The target is a Post-SET domain-containing protein from Actinomycetota.

Target sequence: MNAELVRIATTEAIFRNVNERIAESAQRFDADEAEFVCECGDRSCTHRLETPLDDYERVRAKPTRFLLAPGHEDGAIEKVVEQRGRFQVVEKFERTVVATVRSLNPRKPKPA

Starting binder sequence: QVRVEIEDVSTGERREVEAPEPDEVIRMDVVAFRSASGREVGAQLISPFLVGNDPLVIPIDLSDPSSKPTWERRGNEWIVRVNGREFVIRIQ

Predicted structure:
Amino acid sequence: MNAELVRIATTEAIFRNVNERIAESAQRFDADEAEFVCECGDRSCTHRLETPLDDYERVRAKPTRFLLAPGHEDGAIEKVVEQRGRFQVVEKFERTVVATVRSLNPRKPKPA
Amino acid sequence: QVRVEIEDVSTGERREVEAPEPDEVIRMDVVAFRSASGREVGAQLISPFLVGNDPLVIPIDLSDPSSKPTWERRGNEWIVRVNGREFVIRIQ
């Protein structure tokens, strides 16, 4: 069970890392929005989420928040905190998942 | 265990990355960047199997319509052509 949760959280963190590269590239093009990938735990998910960069940056400001296609959340590990028609924002609450996505956060600040 | 090689044909540069698991479906996506008016200003080839901080980024020159990316799969290779550059992505 914990190993499965770590695998799910790792998948979500991989998609988050892909979206970080998308955001960096979009900034280089002076874009206002980009197609991001859904950050759910399903490795075969192909949903693209047209998202303004300001909204994406707001999601990335919290390491436990993830950008998902509507309906792709798993209520056992996360809750929906924002719905925007074409995308939603979830917050992880399950302890193993929270620990895993925090440890894999590409924007992790230096520890105090 | 799946290893992926990316070759930039124009420079001869090669890099290798590991795919996470041998039974994962390898996928390639092109994602667009847009201005506030909705006009496409750039694109990027992505793949989740690229571990780390090194995604393929391919700019689009809007003054040259032939710079737009094309890609195709031939066997175990993906061939990506964009903006006068060619990349070959091989699944080992």
């Amino acid at each position: 069970m914990n190993a499965e949760l770590v695998r799910i959280a790792t998948t979500e963190a991989i998609f988050r890392n892909v979206n970080e590269r998308i955001a960096e590239s979009a900034q280089r093009f002076d874009a206002d929005e980009a197609e991001f990938v859904c950050e759910c735990g399903d490795r075969s998910c192909t949903h693209r989420l047209e998202t303004p960069l300001d909204d994406y940056e707001r999601v990335r400001a919290k390491p436990t928040r993830f950008l998902l296609a509507p309906g792709h959340e798993d209520g056992a590990i996360e809750k929906v905190v924002e719905q925007r028609g074409r995308f939603q924002v979830v917050e992880k609450f399950e302890r193993t998942v929270v620990a895993t996505v925090r440890s894999l956060n590409p924007r992790k600040p230096k520890p105090a | 265990q799946v290893r992926v090689e990316i070759e930039d044909v124009s420079t001869g540069e090669r890099r290798e990355v590991e795919a996470p698991e041998p039974d994962e479906v390898i996928r390639m996506d092109v994602v667009a960047f847009r201005s506030a008016s909705g006009r496409e200003v750039g694109a990027q080839l992505i793949s989740p199997f690229l571990v780390g901080n090194d995604p393929l980024v391919i700019p689009i020159d809007l003054s040259d319509p032939s710079s737009k990316p094309t890609w195709e799969r031939r066997g175990n290779e993906w061939i990506v052509r964009v903006n006068g550059r060619e990349f070959v992505i091989r699944i080992q």

All structures and binding effects described here come from computation rather than measurement.

## Variant 1

The binder's strand residue Phe33 nestles among target Ile22, Ser25, Ala26, Phe29 and Ala34, while its loop residue Asn53 grazes target Arg21. Do Phe33→Arg and Asn53→Asp leave binding intact?

Prediction: No, they impair it. Arg33 reaches only target Ala26, Phe29 and Ala31, and Asp53 has no lasting contact. A charge probably suits this largely nonpolar patch poorly.

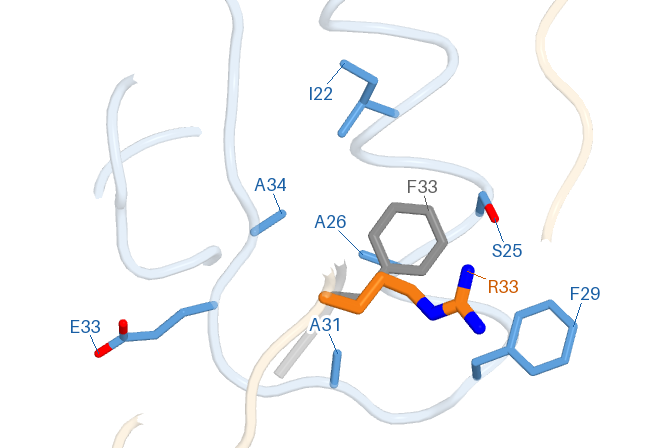
Phe33→Arg near target Ile22, Ala26 and Phe29, with the old side chain gray, the new one orange and target residues blue. Dashes in these pictures mark polar contacts in a single prediction; the discussion ignores those that don't recur across predictions.

## Variant 2

Next to Phe33, binder Arg34 pairs its backbone with target Asp32 and Glu33 and forms salt bridges to Glu35 and Glu50. Is the Phe33→Trp, Arg34→His variant an improvement over the incumbent, still the starting design?

Prediction: No, it is a step backward. No reliable bound arrangement emerges. Tryptophan may be too bulky, but the two mutations cannot be judged separately.

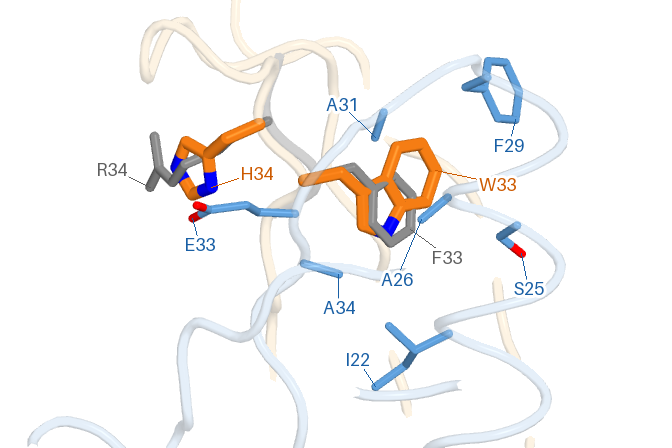
Phe33→Trp and Arg34→His near target Ile22, Phe29 and Glu33.

## Variant 3

The backbone of binder Ala32 hydrogen-bonds to target Glu35, and binder Pro55, in another strand, rests against target Arg21. Consider Ala32→Asn with Pro55→Gln. Does the pair raise, lower or preserve binding?

Prediction: It preserves binding, and the incumbent stays. Asn32 adds a hydrogen bond to Glu35, but Gln55 makes no persistent contact and binder Arg34 exchanges its two salt bridges for one with target Glu33. Gains and losses may cancel.

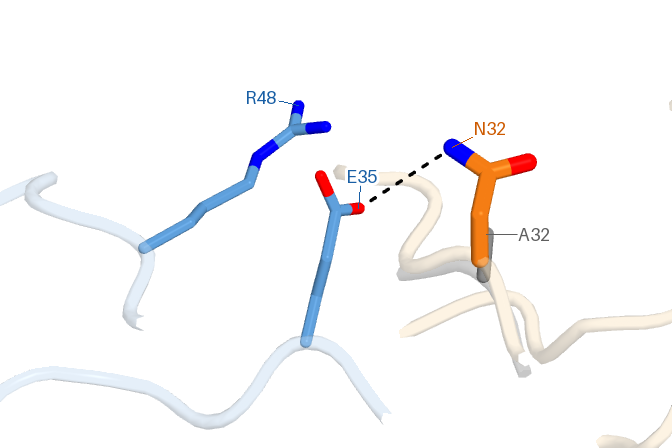
Ala32→Asn beside target Glu35 and Arg48.

## Variant 4

Binder Arg34 bridges to target Glu35 and Glu50, and binder Pro55 meets target Arg21. With Arg34→Lys and Pro55→Lys, is binding tightened or loosened?

Prediction: Seemingly neither, so nothing is carried forward. Lys34 retains the backbone bonds and the Glu50 bridge, while Lys55 holds no contact. The Glu35 bridge and the proline's contact both appear dispensable.

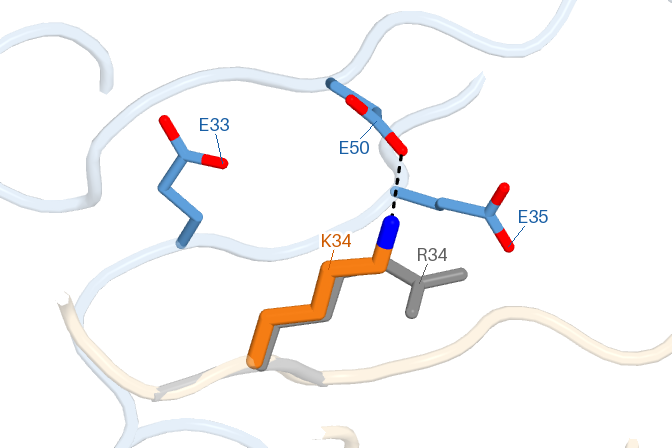
Arg34→Lys with target Glu33, Glu35 and Glu50.

## Variant 5

Binder Glu24, in a loop, forms a salt bridge with target Arg43. The binder's strand residue Ile46 lies against Val18 and Ile22 of the target helix. Is the effect of Glu24→Val with Ile46→Glu on affinity enhancing, neutral or detrimental?

Prediction: Detrimental. The complex cannot be modelled with confidence. Removing a charge pair and pressing a carboxylate against hydrocarbon could each be costly.

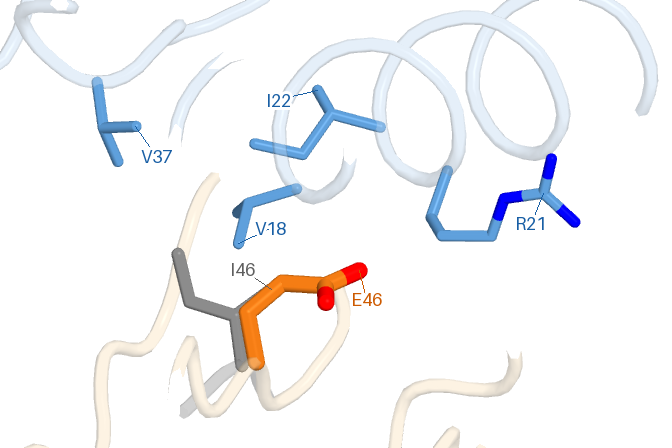
Ile46→Glu facing target Val18, Arg21 and Ile22.

## Variant 6

Binder Gln44 hydrogen-bonds from its strand to target Ser25, and binder Glu24 pairs with target Arg43. Do Glu24→Arg and Gln44→Lys leave binding intact?

Prediction: No, binding suffers. Arg24 finds no stable partner. Lys44 touches target Ser25 and Phe29 without the hydrogen bond and sits close to target Arg28. Both mutations bring positive charge toward target arginines, a plausible source of the loss.

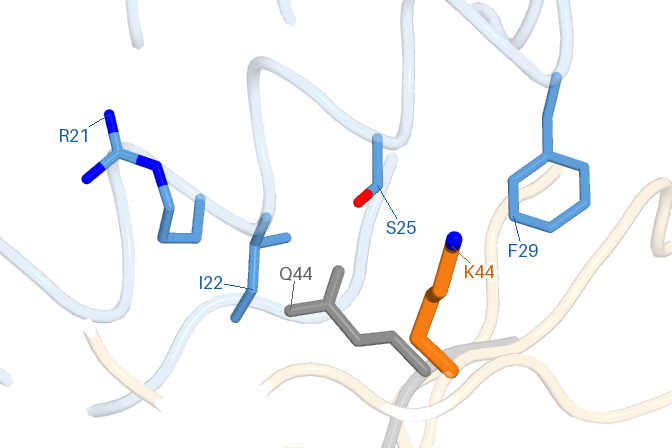
Gln44→Lys near target Arg21, Ser25 and Phe29.

## Variant 7

Binder Arg27 leans on target Phe15 and hydrogen-bonds to the backbone of Cys45. Along the same strand, binder Asp29 only brushes target Arg48. Does the Arg27→Tyr, Asp29→Lys variant bind better than the incumbent?

Prediction: No, it is on par and is set aside. Tyr27 skims target Cys45 and Thr46, and Lys29 settles against Thr46. Binder Pro48 picks up target Val18, perhaps offsetting the arginine's lost contacts.

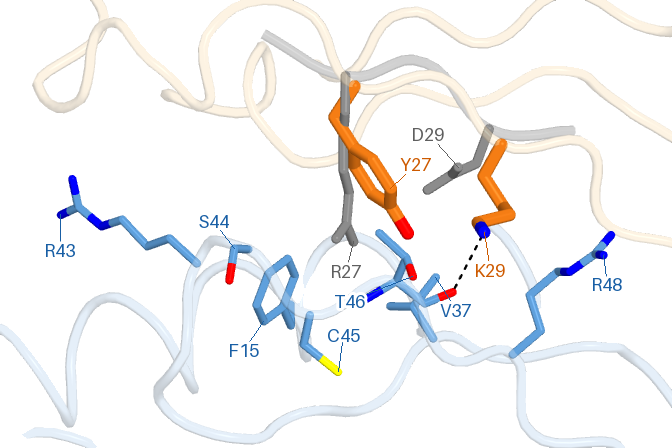
Arg27→Tyr and Asp29→Lys near target Phe15, Cys45, Thr46 and Arg48.

## Variant 8

Binder Phe33 covers the patch around target Ile22 and Phe29, and binder Pro55 touches target Arg21. Consider Phe33→Lys with Pro55→Thr. Is binding raised, lowered or preserved?

Prediction: Lowered. Lys33 hydrogen-bonds to the backbone of Ile22 and meets target Ser25, Ala26 and Phe29, while Thr55 has no regular partner. Since losing Pro55 is tolerated in other variants, the charge at position 33 is the likelier cause.

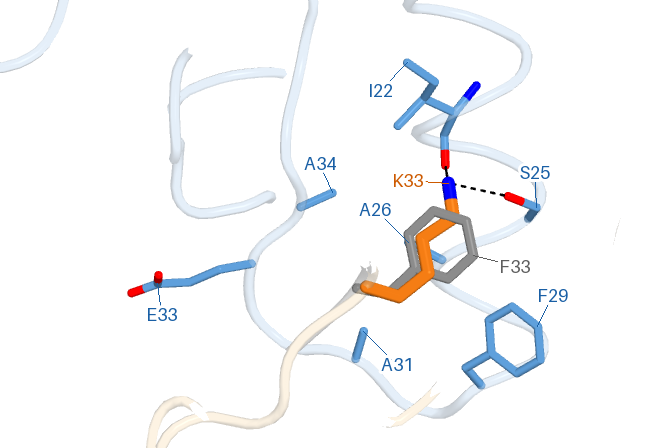
Phe33→Lys among target Ile22, Ser25, Ala26 and Phe29.

## Variant 9

Binder Arg27 contacts target Phe15 and Cys45, while binder Phe33 sits against the target helix. With Arg27→Gln and Phe33→Arg, is binding tightened or loosened?

Prediction: Greatly loosened, by the look of it. No trustworthy binding geometry is found. The result fits a penalty for charge at position 33, possibly compounded by the loss of Arg27.

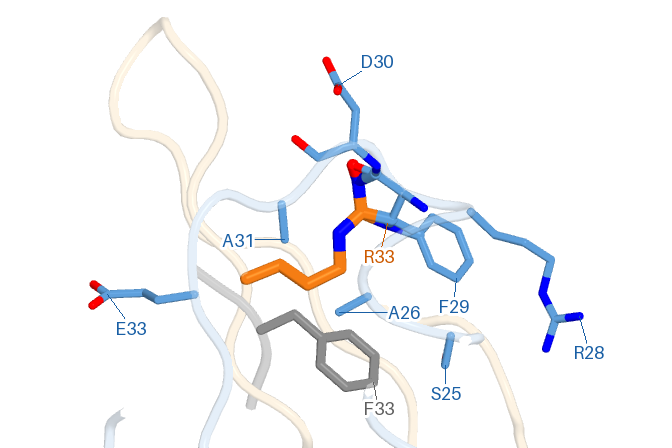
Phe33→Arg near target Ser25, Ala26, Arg28 and Phe29.

## Variant 10

The binder's strand residue Val57 makes only glancing contact with target Ser25 and Arg28, near the patch that holds binder Phe33. How would you classify the effect of Phe33→Met with Val57→Ile on affinity: enhancing, neutral or detrimental?

Prediction: Neutral, so the incumbent remains. Met33 keeps target Ser25, Ala26 and Phe29 but gives up Ile22 and Ala34, and Ile57 reaches target Arg21. An uncharged, greasy chain can apparently stand in for the ring here.

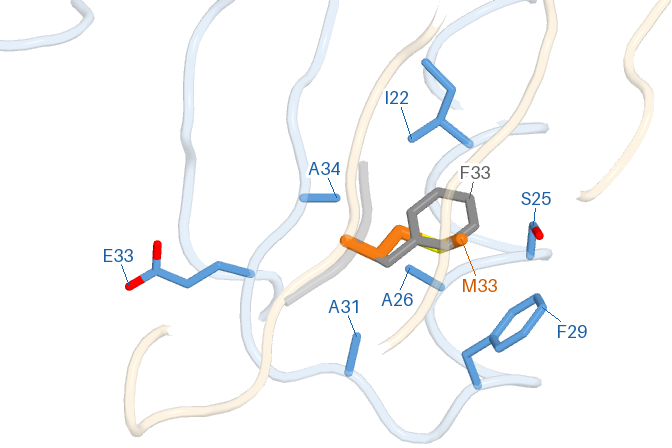
Phe33→Met among target Ile22, Ser25, Ala26 and Phe29.

## Variant 11

Binder Pro59 sits in a strand against target Phe29, and binder Arg34 bridges to target Glu35 and Glu50. Do Arg34→Gln and Pro59→Lys leave binding intact?

Prediction: No, they impair it severely. The binder has no dependable placement on the target. Gln34 cannot form salt bridges, and Lys59 may bring charge near Phe29 and the neighboring Arg28, but neither explanation is tested alone.

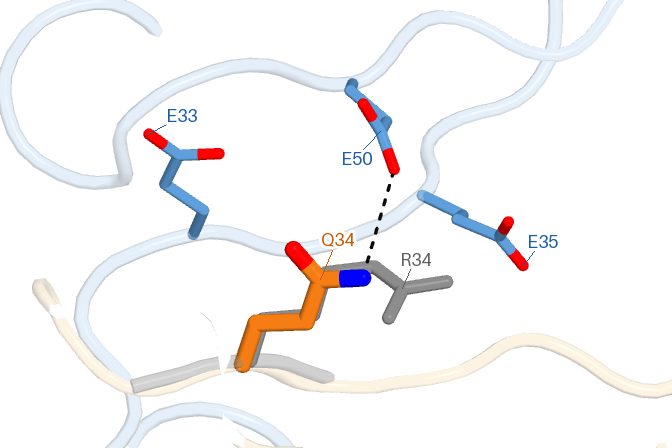
Arg34→Gln with target Glu33, Glu35 and Glu50.

## Variant 12

The binder's loop residue Gly52 lightly touches target Arg21, and its Phe33 spans the patch from target Ile22 to Ala34. Is the Phe33→Leu, Gly52→Val variant a better binder than the incumbent?

Prediction: No, the two are about level, and the incumbent stays. Leu33 keeps the ring's partners except Ile22, while Val52 holds no contact. Leucine's nonpolar bulk seems adequate in this setting.

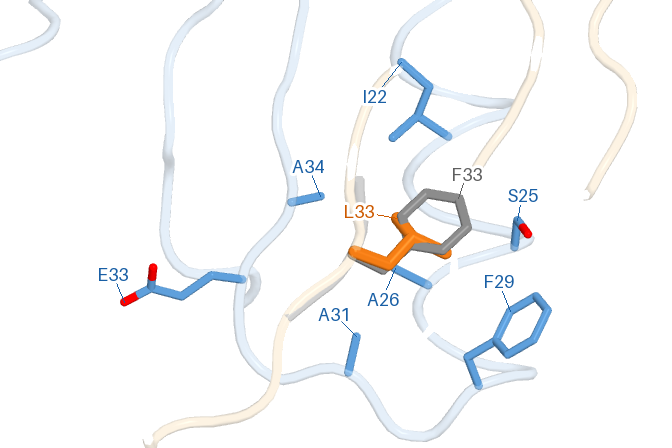
Phe33→Leu among target Ile22, Ala26, Phe29 and Ala34.

## Variant 13

Binder Asp29 and Gly52 have only marginal contact with target Arg48 and Arg21, respectively. Consider Asp29→Glu with Gly52→Gln. Does this raise, lower or preserve binding?

Prediction: It raises binding, and this variant becomes the incumbent. Glu29 forms a salt bridge with Arg48, probably because its extra methylene lends reach, and Gln52 lies against target Ile14. Either or both could be responsible. The bridge from binder Arg34 to target Glu35 disappears.

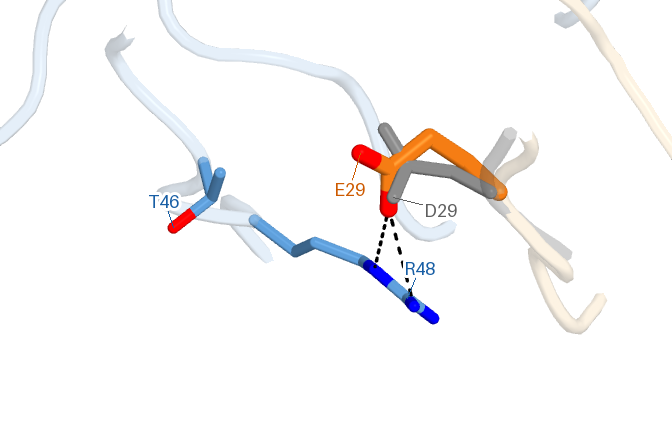
Asp29→Glu beside target Thr46 and Arg48.

## Variant 14

In the new incumbent, the binder's loop residue Glu21 rests against target Arg43 and forms a salt bridge with it. Binder Ser35, in another loop, grazes target Asp32. With Glu21→Ser and Ser35→Val, is binding tightened or loosened?

Prediction: Loosened, it appears. Ser21 loses hold of Arg43, and Val35 merely skims target Asp30 and Asp32. The missing charge pair is a likely cause, though valine also offers little to those acidic residues.

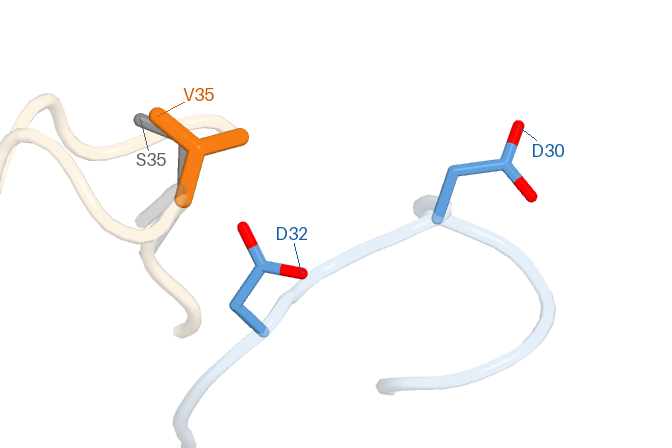
Ser35→Val near target Asp30 and Asp32.

## Variant 15

Binder Ala32 touches target Glu35 and bonds to it through the backbone, while binder Pro55 still meets target Arg21. Is Ala32→Ser with Pro55→Ile enhancing, neutral or detrimental for affinity?

Prediction: Enhancing, and both mutations are carried forward. Ser32 keeps the backbone bonds, and Ile55 shows no consistent target contact at this stage. The contacts do not explain the gain.

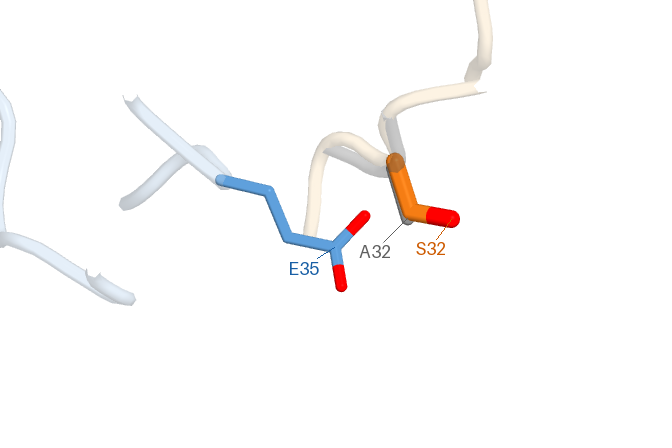
Ala32→Ser beside target Glu35.

## Variant 16

Binder Pro48 lies in a strand against target Phe15, and binder Ser35 is at the fringe of target Asp32. Do Ser35→Asp and Pro48→Val leave binding intact?

Prediction: Yes, and they improve it, giving a new incumbent. Val48 meets target Val18, while Asp35 stays peripheral. Binder Ile26 and Arg27 now cover target Phe15, and binder Ser32 gains a hydrogen bond to target Glu35. Valine suits both a strand and a nonpolar neighbor, so it may drive this rearrangement, but its effect is not isolated.

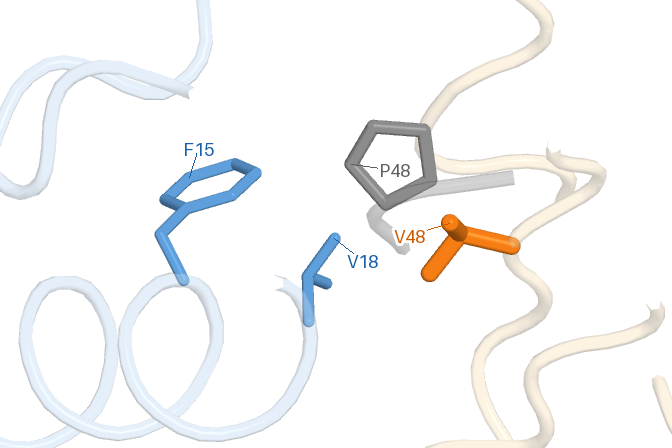
Pro48→Val with target Phe15 and Val18.

## Variant 17

Binder Ile46 now only brushes target Val18, while binder Phe33 retains its patch, including target Ile22 and Ala34. Is the Phe33→Leu, Ile46→Leu variant an improvement over the incumbent?

Prediction: No, it is a large step backward. Leu46 contacts Val18 and Ile22, but Leu33 loses Ile22 and Ala34. Binder Ile26 leaves target Phe15, and binder Ser32 loses its added hydrogen bond. Leu33 is tolerated in variant 12, so the cause may be Leu46, the combination or the changed background.

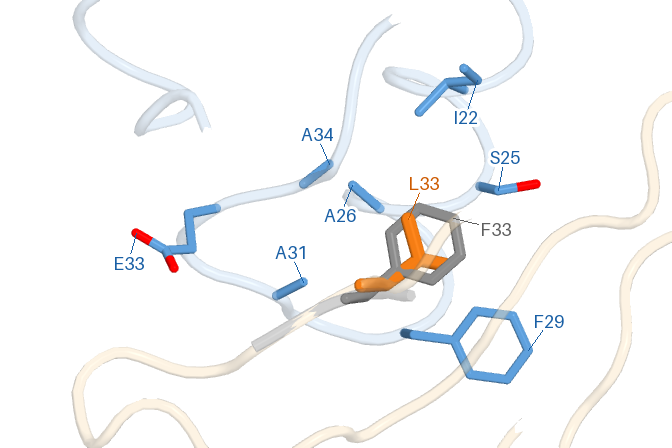
Phe33→Leu near target Ile22, Ala26, Phe29 and Ala34.

## Variant 18

Binder Arg34 now holds target Asp32 and Glu33 through backbone bonds alone, and the binder's strand residue Ala43 grazes target Phe29. Consider Arg34→Asn with Ala43→Val. Is binding raised, lowered or preserved?

Prediction: Preserved, and the incumbent stands. Asn34 keeps the backbone pairing, and Val43 remains marginal. With no salt bridge left to lose, the arginine side chain seems replaceable.

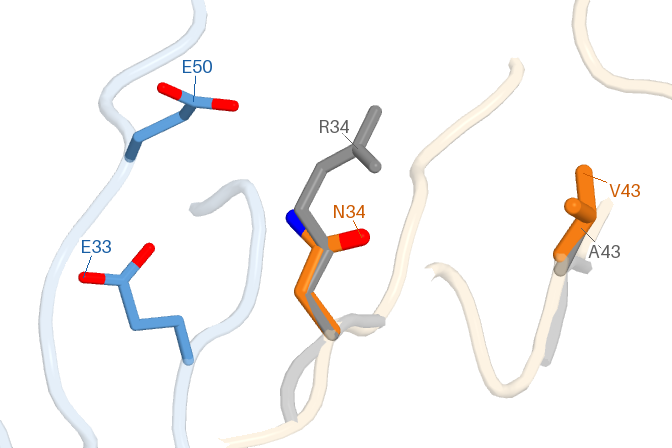
Arg34→Asn and Ala43→Val, with target Glu33 and Glu50.

## What the target asks of a binder

The best design overall is variant 16, predicted to bind far better than the start, with a confidently modelled interface. It carries Asp29→Glu, Ala32→Ser, Ser35→Asp, Pro48→Val, Gly52→Gln and Pro55→Ile.

Final binder sequence: QVRVEIEDVSTGERREVEAPEPDEVIRMEVVSFRDASGREVGAQLISVFLVQNDILVIPIDLSDPSSKPTWERRGNEWIVRVNGREFVIRIQ

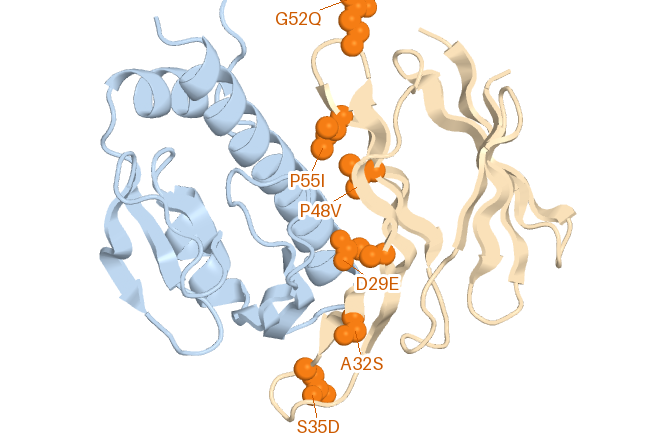
The final complex, with the target pale blue, the binder pale orange and side chains that differ from the start as orange spheres.

The predictions favor a binder strand that pairs with target residues 32 to 35 through the backbone at binder positions 32 and 34. Serine at 32 can add a hydrogen bond to target Glu35, while the side chain at 34 has some freedom.

They also favor nonpolar cover for the target helix. Binder Phe33 is central, with methionine and leucine matching it only in the starting background. In the final model, binder Val31 meets target Ile22, Ile26 and Arg27 meet target Phe15, and Val48, Ile55 and Val57 gather around target Val18. Binder Gln44 hydrogen-bonds to target Ser25.

Around the edges, acidic residues suit the target's arginines: binder Glu24 pairs with Arg43, Asp61 pairs with Arg28, and Glu29 lies against Arg48. Binder Glu21 also seems worth keeping.

Although every mutation is tested with a partner, the predictions argue against charge or tryptophan at binder position 33, lysine at 44 or 59, and replacing Glu24 or Ile46. Even leucine for isoleucine is no safe bet.